Client: The target is an ArpU family transcriptional regulator from Ligilactobacillus salivarius, or possibly one domain of it. The site is a largely helical surface that mixes hydrophobic and charged side chains.

The target sequence is: MENIELLPDFNIDEVKTANRVEKFLLKAIPLFEAQSQLEQLQSPSLSGMPGGGSMGNGTEEKILQKMGANDKLYLINRAIDYCPYNKNYILQELYLEGKPEYILRKELHYSRSRFWKLKQEALIWFAEIFAPYYDLRVKK

The starting nanobody is: QVQLVETGGGLVQPGGSLRLSCTASGFTVSKNIMTWYRQAPGKQRELVAVIGLSPDSGNYTDSVRGRFTISRDNTKNMVYLQMNSLKPEDTAVYYCNVPFSNSWGQGTQVTVSS

Folding the sequences together gives this model.
């Protein structure tokens, strides 16, 4: 068993999935960063993952919710790094570094449509990779 | 350079127990979240258990919660999976790894059959 290539789930709604992943990354990363700081200063953590309902075809949606905030950040960072180039770069700059989308697009000299397509693909890749921990995929 | 060697699998009756071991080299277990996965014939590899950066931070899928315990020994660079109350549906090749990795060991076969 060498490498595992994640095959796309052809039953997913790509637009809705990408939107759900973006909302997740924008909300969850700052929340977990704040929770991680509080855990270093005191025992109790803030509330868990946003959203509680099961979506898609994963059975492990709840494992991430039970993890500590620093471990959640570790997983998100590793999942982003595992995405192929340059999808990982896009995700790093937009969601870990918080770079405004228009600035990143300008720096890359990409058209609006080319940047949107790359961003969409990156978010879908993240959803497929991250599914064992929290299934962000939306079924058609 | 990264190597993972899984041992401790075997044939066991339903209700039995096994303890799997994972020896890691080429990276430091104490600096990583460690995971156990399993792959039954004809199925995709699935996550079983995760242990976070703290020694007592094990988390489990619903199918194994309460029966399996993941642990680590950072001084030996090892990870363990204690499997109790084994069921036929636990039959699979078991693998340890870090999350989102391209390097896999050969795994260890666990067979639960009467």
């Amino acid at each position: 068993m060498e490498n595992i290539e994640l095959l796309p789930d052809f039953n997913i709604d790509e637009v809705k999935t990408a939107n759900r992943v973006e909302k997740f990354l924008l909300k969850a990363i700052p929340l977990f960063e704040a929770q991680s700081q509080l855990e270093q200063l005191q025992s109790p953590s803030l509330s868990g993952m946003p959203g509680g309902g099961s979506m898609g075809n994963g059975t492990e949606e709840k494992i991430l919710q039970k993890m500590g905030a620093n471990d959640k950040l570790y997983l998100i960072n590793r999942a982003i790094d595992y995405c192929p180039y340059n999808k990982n770069y896009i995700l790093q700059e937009l969601y870990l570094e918080g770079k405004p989308e228009y600035i990143l697009r300008k720096e890359l000299h990409y058209s609006r449509s080319r940047f949107w397509k790359l961003k969409q693909e990156a978010l879908i890749w993240f959803a497929e990779i991250f599914a064992p921990y929290y299934d962000l995929r939306v079924k058609k | 350079q990264v190597q993972l060697v899984e041992t401790g699998g075997g044939l066991v009756q339903p209700g039995g127990s096994l303890r799997l071991s994972c020896t890691a080299s080429g990276f430091t277990v104490s600096k990583n979240i460690m995971t156990w996965y399993r792959q039954a014939p004809g199925k995709q590899r699935e996550l079983v258990a995760v242990i976070g950066l703290s020694p007592d931070s094990g988390n489990y899928t619903d199918s194994v919660r309460g029966r399996f315990t993941i642990s680590r020994d950072n001084t030996k660079n090892m990870v363990y999976l204690q499997m109790n109350s084994l069921k036929p549906e636990d039959t699979a090749v078991y693998y340890c790894n870090v999350p989102f990795s391209n390097s896999w060991g050969q795994g260890t076969q666990v067979t639960v059959s009467s």

Consultant: All structures and binding effects here are computed and would need confirming by experiment. Numbering is sequential along each chain, not an antibody scheme. Mutated residues are always the binder's, and the partners they touch are the target's.

Client: The first candidate pairs Gly52→Leu in CDR2 with Asn102→Ile in CDR3. Gly52 grazes Asp71, while Asn102 packs against Tyr82 and hydrogen-bonds to it. How does binding compare with the start?

Consultant: It is predicted to be far worse, with no reliable pose. Leucine may crowd Asp71, and isoleucine cannot make that side-chain bond, but either could be responsible.

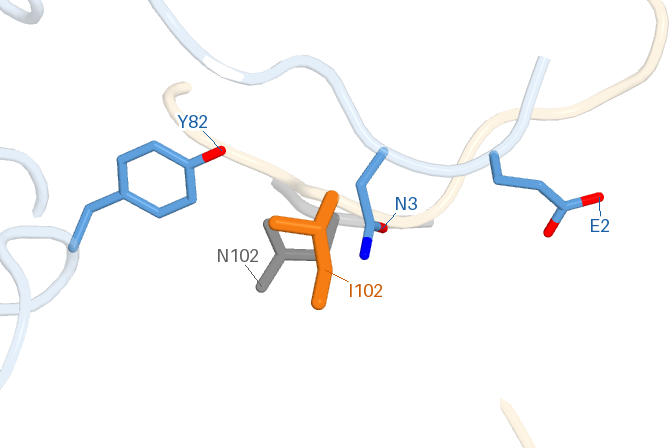
Asn102→Ile, overlaid on the earlier pose near Asn3 and Tyr82, with the old side chain gray, the new orange and target residues blue. Each close-up shows one of several predicted models, with close polar atoms joined by dashes; the discussion ignores those that don't recur across predictions.

Client: Asn59 in CDR2 rests on Ile63 and Lys66, and Ser101 in CDR3 brushes Tyr82. Any benefit from Asn59→Asp with Ser101→Tyr?

Consultant: None. The pair is a large predicted liability and leaves the binder's placement uncertain. Aspartate might suit Lys66 yet be costly beside hydrophobic Ile63, or tyrosine may be too bulky.

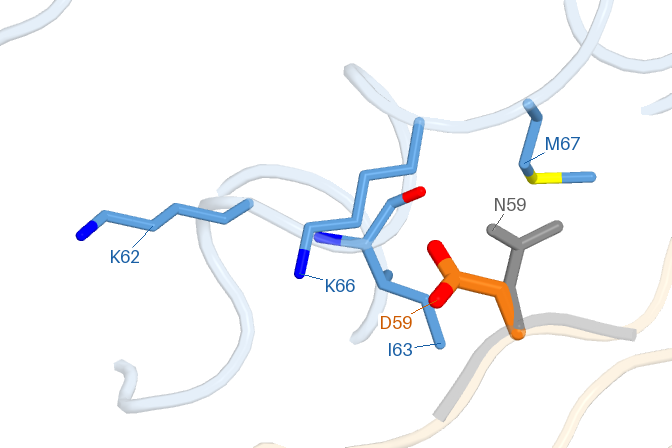
Asn59→Asp, overlaid on the earlier pose near Ile63 and Lys66.

Client: Pro99 in CDR3 lies against Tyr74 and Leu75, its backbone bonded to Arg78. Does Pro99→Lys, with Asn59→Val beside Ile63 and Lys66, improve the fit?

Consultant: No, predicted binding worsens sharply, and no convincing pose emerges. A positive charge near Leu75 and Arg78 is a plausible cause, though valine may contribute.

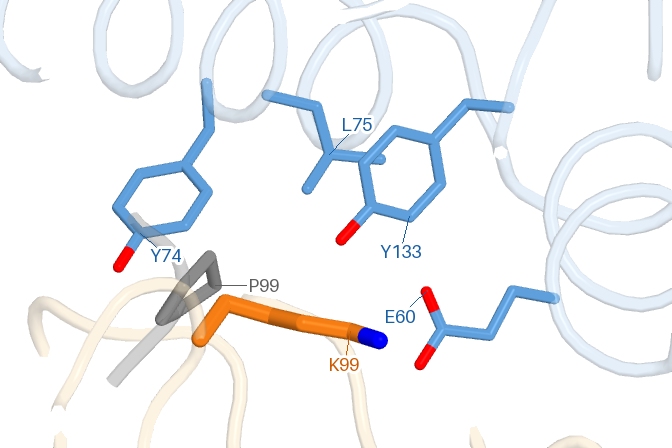
Pro99→Lys, shown with Tyr74, Leu75 and Tyr133.

Client: Ile33 in CDR1 packs against Asp71, Tyr74 and Leu75. How does Ile33→Asp compare with the running best, still the start?

Consultant: Modelled binding is far worse, without a trustworthy pose. This single mutation probably sacrifices hydrophobic packing while putting a negative charge beside Asp71.

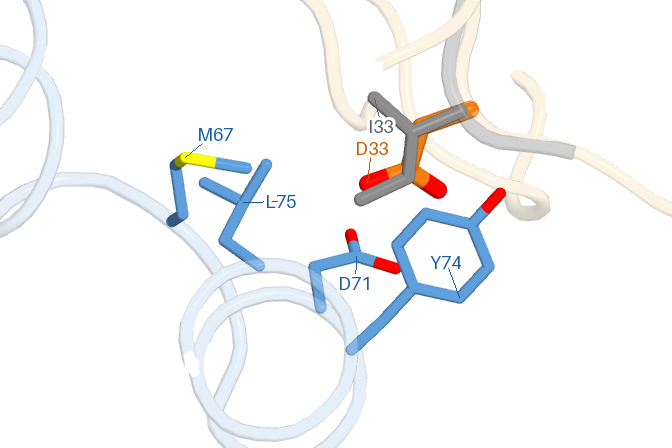
Ile33→Asp, overlaid on the earlier pose near Asp71, Tyr74 and Leu75.

Client: Leu53 in CDR2 bonds to Asp71 through its backbone. Phe100 in CDR3 sits among Leu75, Arg78, Ala79, Tyr82, Ile129, Phe130 and Tyr133, with a backbone bond to Arg78. Any gain from Leu53→Met with Phe100→Ser?

Consultant: None. Predicted binding falls steeply, and the binder finds no dependable position. Serine would leave that largely hydrophobic pocket empty, making it the likelier culprit, although it is not tested alone.

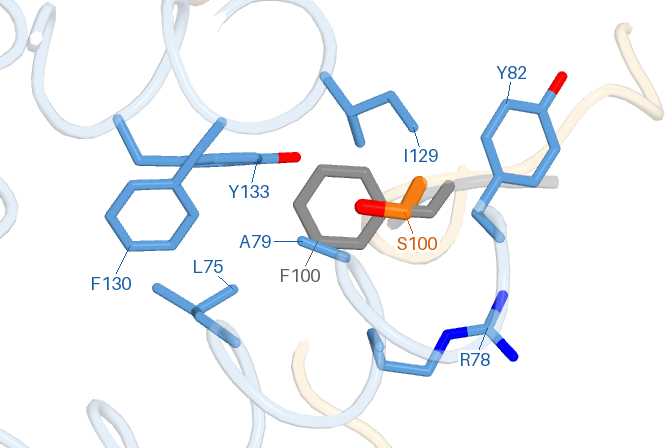
Phe100→Ser, shown with Leu75, Tyr82, Ile129, Phe130 and Tyr133.

Client: In CDR1, Lys31 skims Tyr74 and Asn32 hydrogen-bonds to it. Do Lys31→Thr and Asn32→His improve complementarity?

Consultant: Yes, predicted binding improves, and this becomes the running best. Thr31 still only skims Tyr74, His32 keeps the bond, and the binder's Val98 now packs against Arg78. Histidine's ring may present the bond more favorably, but this pair cannot assign credit.

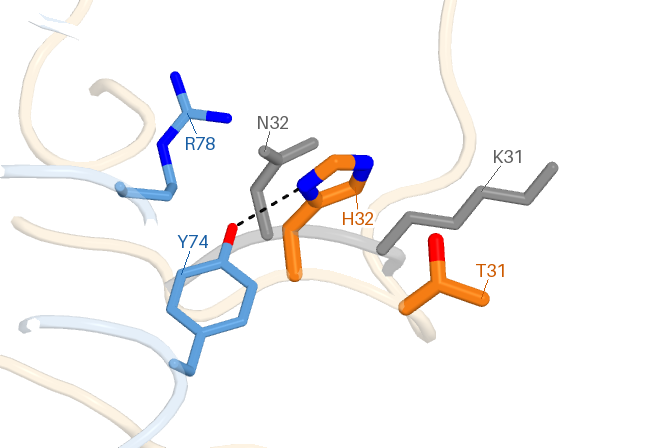
Asn32→His and Lys31→Thr, shown with Tyr74 and Arg78.

Client: Ile33 rests on Asp71, Tyr74 and Leu75, and Ser101 lightly touches Arg78 and Tyr82. How does Ile33→Met with Ser101→Val compare?

Consultant: It is expected to bind worse. Met33 also reaches Met67, and Val101 remains peripheral, but the binder loses Leu53's bond to Asp71 and Val98's packing on Arg78. The longer methionine may nudge neighboring loops out of place.

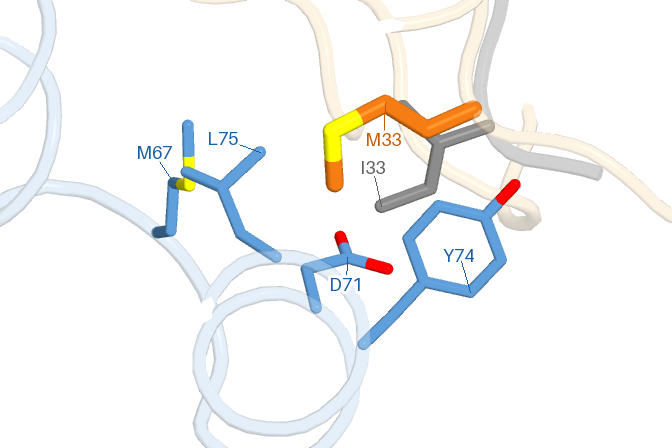
Ile33→Met, shown with Met67, Asp71, Tyr74 and Leu75.

Client: Any benefit from Ser101→Met with Asn102→Tyr? The serine brushes Arg78 and Tyr82, and the asparagine bonds to Tyr82.

Consultant: None, it is a predicted liability. Tyr102 packs against Asn3 and Tyr82 without the hydrogen bond, Met101 only grazes Arg78, and the binder's Val98 again leaves Arg78. The added bulk may fit poorly at this edge.

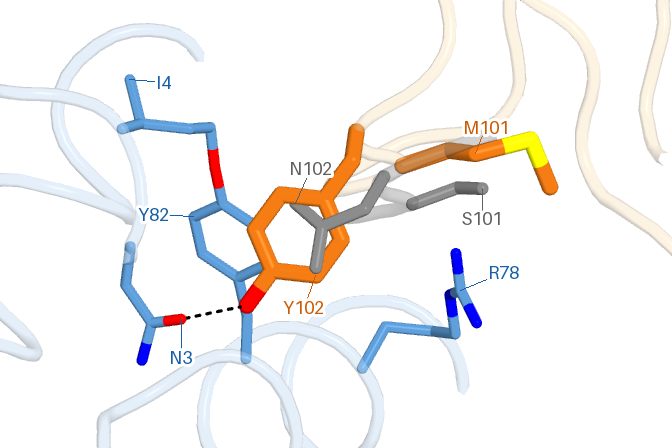
Asn102→Tyr and Ser101→Met, shown with Asn3, Arg78 and Tyr82.

Client: Does Pro99→Ala improve the fit, where proline packs on Tyr74 and Leu75 and its backbone bonds to Arg78?

Consultant: Yes, computed binding improves, making this the running best. Ala99 keeps the bond but gives up the packing. The binder's Val50 shifts from Ile63 to Tyr133, and its Val98 leaves Arg78. These contacts don't explain the gain, though removing proline's ring may let CDR3 settle better.

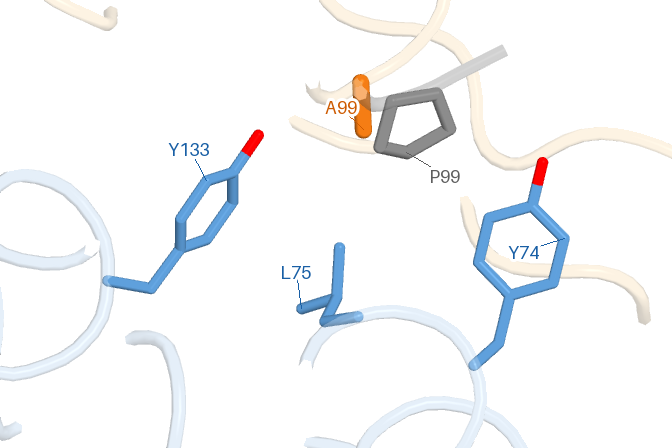
Pro99→Ala, shown with Tyr74, Leu75 and Tyr133.

Client: Asn59 now just brushes Ile63, Lys66 and Met67, while Phe100 fills its pocket between Leu75 and Tyr133. How does Asn59→Tyr with Phe100→Trp compare?

Consultant: It is predicted to bind far worse. Tyr59 packs against all three neighbors and bonds to Asp71 and the Gly68 backbone, but Trp100 loses the Leu75 contact and the backbone bond to Arg78. Tryptophan may be too large to seat properly, though the two effects are entangled. Extra hydrogen bonds do not guarantee a better design.

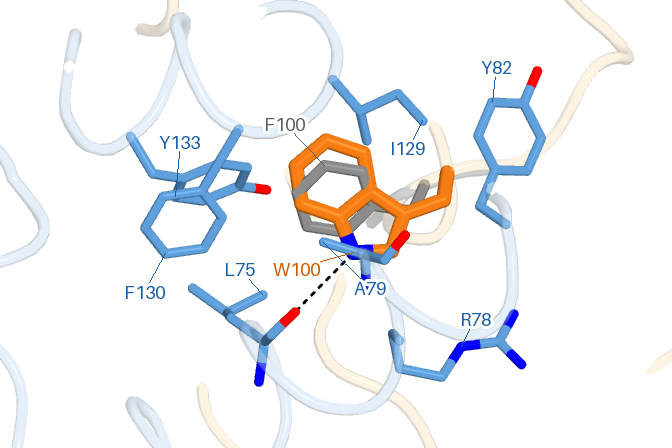
Phe100→Trp, shown with Leu75, Arg78, Tyr82, Phe130 and Tyr133.

Client: Thr35 in CDR1 makes only glancing contact with Tyr133. Any benefit from Thr35→Ile?

Consultant: None, the predicted loss is large. Ile35 packs on Tyr133, but the binder's Val50 loses that residue and its framework Leu47 loses Pro132. The larger side chain seems to displace its neighbors.

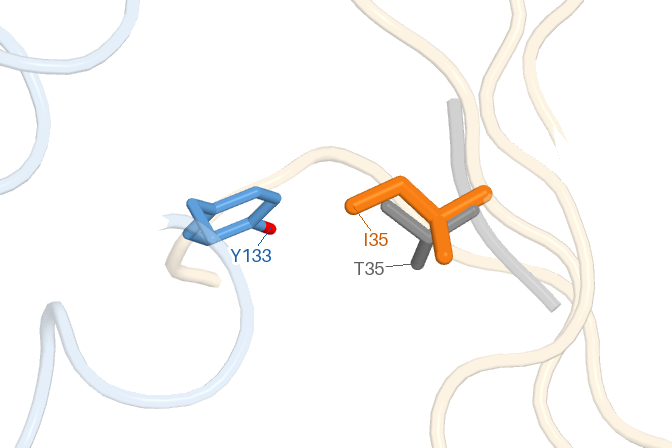
Thr35→Ile, shown with Tyr133.

Client: Does Asn102→Gly improve complementarity, given asparagine's packing and bond with Tyr82?

Consultant: No, predicted binding is about unchanged, so the running best stands. Gly102 hardly reaches Tyr82, which suggests that the bond is dispensable or that added flexibility offsets its loss.

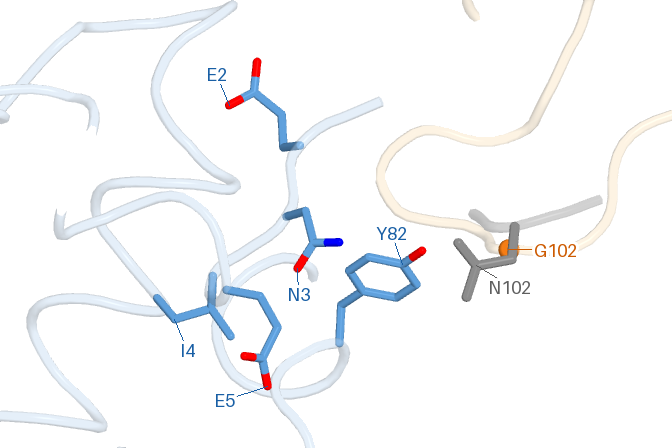
Asn102→Gly, shown with Asn3, Ile4 and Tyr82.

Client: Thr31 only skims Tyr74. How does Thr31→Ser compare?

Consultant: It is modelled to bind comparably and is not kept. Serine skims Tyr74 too, so threonine's methyl group apparently adds little.

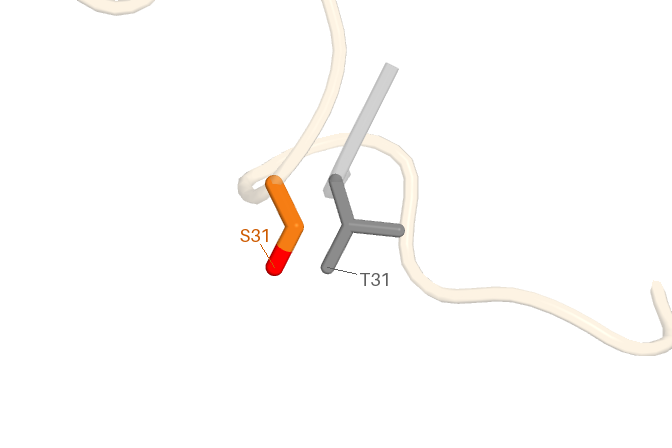
Thr31→Ser, with no target residue close enough to draw.

Client: And any benefit from Thr31→Lys, restoring the original residue at that faint Tyr74 contact?

Consultant: No predicted benefit and no harm, so threonine stays. Lysine's contact is just as faint. This reversal points to His32 as the likely source of the earlier paired gain.

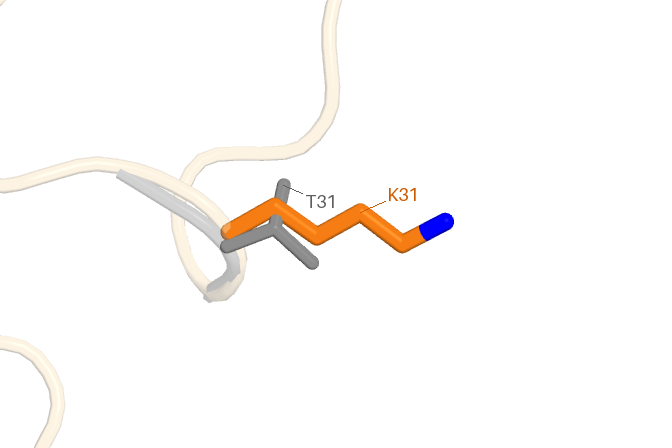
Thr31→Lys, with the old binder overlaid on the new pose and no target residue close enough to draw.

Client: Ile33 packs on Asp71, Tyr74 and Leu75 and now has a backbone bond to Tyr74. Leu53's backbone bonds to Asp71. Do Ile33→Asn and Leu53→Phe improve the fit?

Consultant: No, predicted binding worsens, and the binder adopts a different pose. Asn33 meets the target's Pro30 and bonds to its Glu33, while Phe53 lies on Glu97 and Gly98. Losing isoleucine's hydrophobic packing may release the original site, though phenylalanine could also be involved.

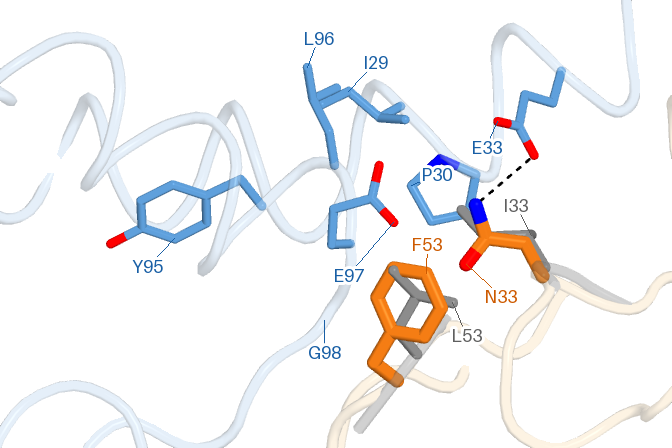
Ile33→Asn and Leu53→Phe, with the old binder overlaid on the new pose near the target's Pro30, Glu33, Glu97 and Gly98.

Client: How does Asn102→Gln compare, lengthening the side chain that bonds to Tyr82?

Consultant: It is predicted to bind worse. Gln102 finds no stable partner, and the binder's Ala99 and Phe100 both lose their backbone bonds to Arg78. Since glycine is tolerated here, the likely problem is extra length disturbing CDR3, more than the missing Tyr82 bond.

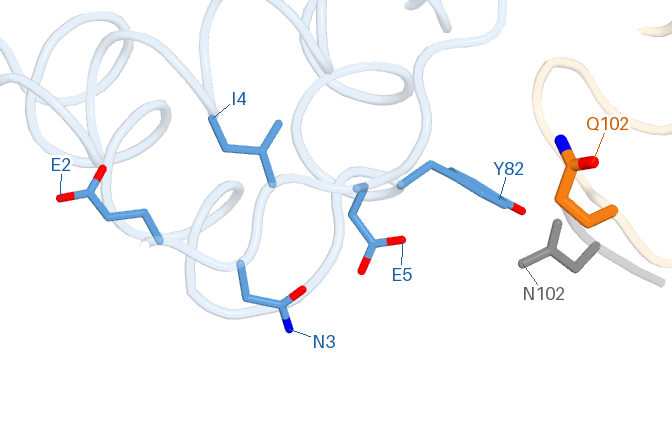
Asn102→Gln, shown with Asn3, Ile4 and Tyr82.

Client: His32 bonds to Tyr74, and Ile33 packs on Asp71, Tyr74 and Leu75. Any benefit from His32→Met with Ile33→Phe?

Consultant: None, the pair is a predicted liability. Phe33 keeps those neighbors, but neither position bonds to Tyr74 any longer. The bonds from the binder's Leu53 to Asp71, Phe100 to Arg78 and Asn102 to Tyr82 also disappear. The bulkier ring may shift the binder, while methionine cannot replace histidine's polar contact.

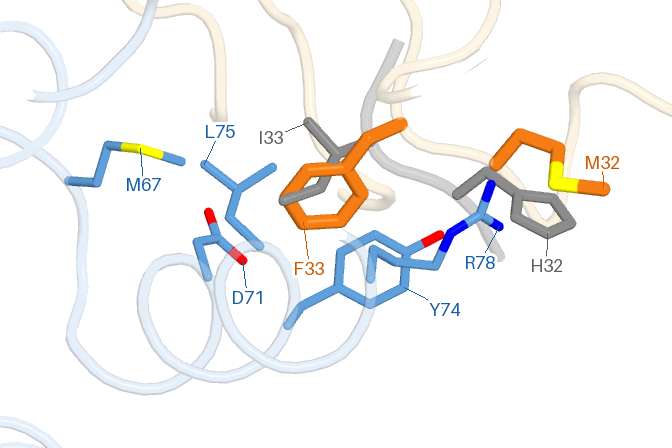
Ile33→Phe and His32→Met, shown with Asp71, Tyr74, Leu75 and Arg78.

Client: Which design comes out best overall?

Consultant: The one carrying Lys31→Thr, Asn32→His and Pro99→Ala. It is predicted to bind far better than the start, and its modelled interface is reliable.

Its sequence is: QVQLVETGGGLVQPGGSLRLSCTASGFTVSTHIMTWYRQAPGKQRELVAVIGLSPDSGNYTDSVRGRFTISRDNTKNMVYLQMNSLKPEDTAVYYCNVAFSNSWGQGTQVTVSS

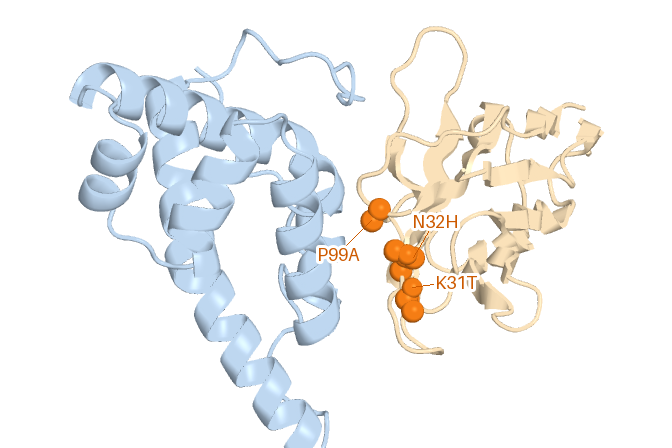
The final complex, with the target pale blue, the binder pale orange and the side chains changed from the start as orange spheres.

Client: So what does this target want from a binder?

Consultant: The predictions favor two hydrophobic anchors on the binder: Phe100 in the pocket lined by the target's Leu75, Ala79, Tyr82, Ile129, Phe130 and Tyr133, and Ile33 against its Asp71, Tyr74 and Leu75. Every candidate replacing either fares worse, though only Ile33→Asp is tested alone.

Around these, they favor the binder's His32 bonding to Tyr74, a small Ala99, and backbone bonds from Ala99 and Phe100 to Arg78 and from Leu53 to Asp71. Its Leu47 and Val50 pack against Tyr133, where leaving Thr35 small seems to give them room. Binder position 31 accepts threonine, serine or lysine, and 102 accepts asparagine or glycine. The models argue against a negative charge at 33, extra bulk at 35 or 102, and new contacts gained at the expense of those backbone bonds.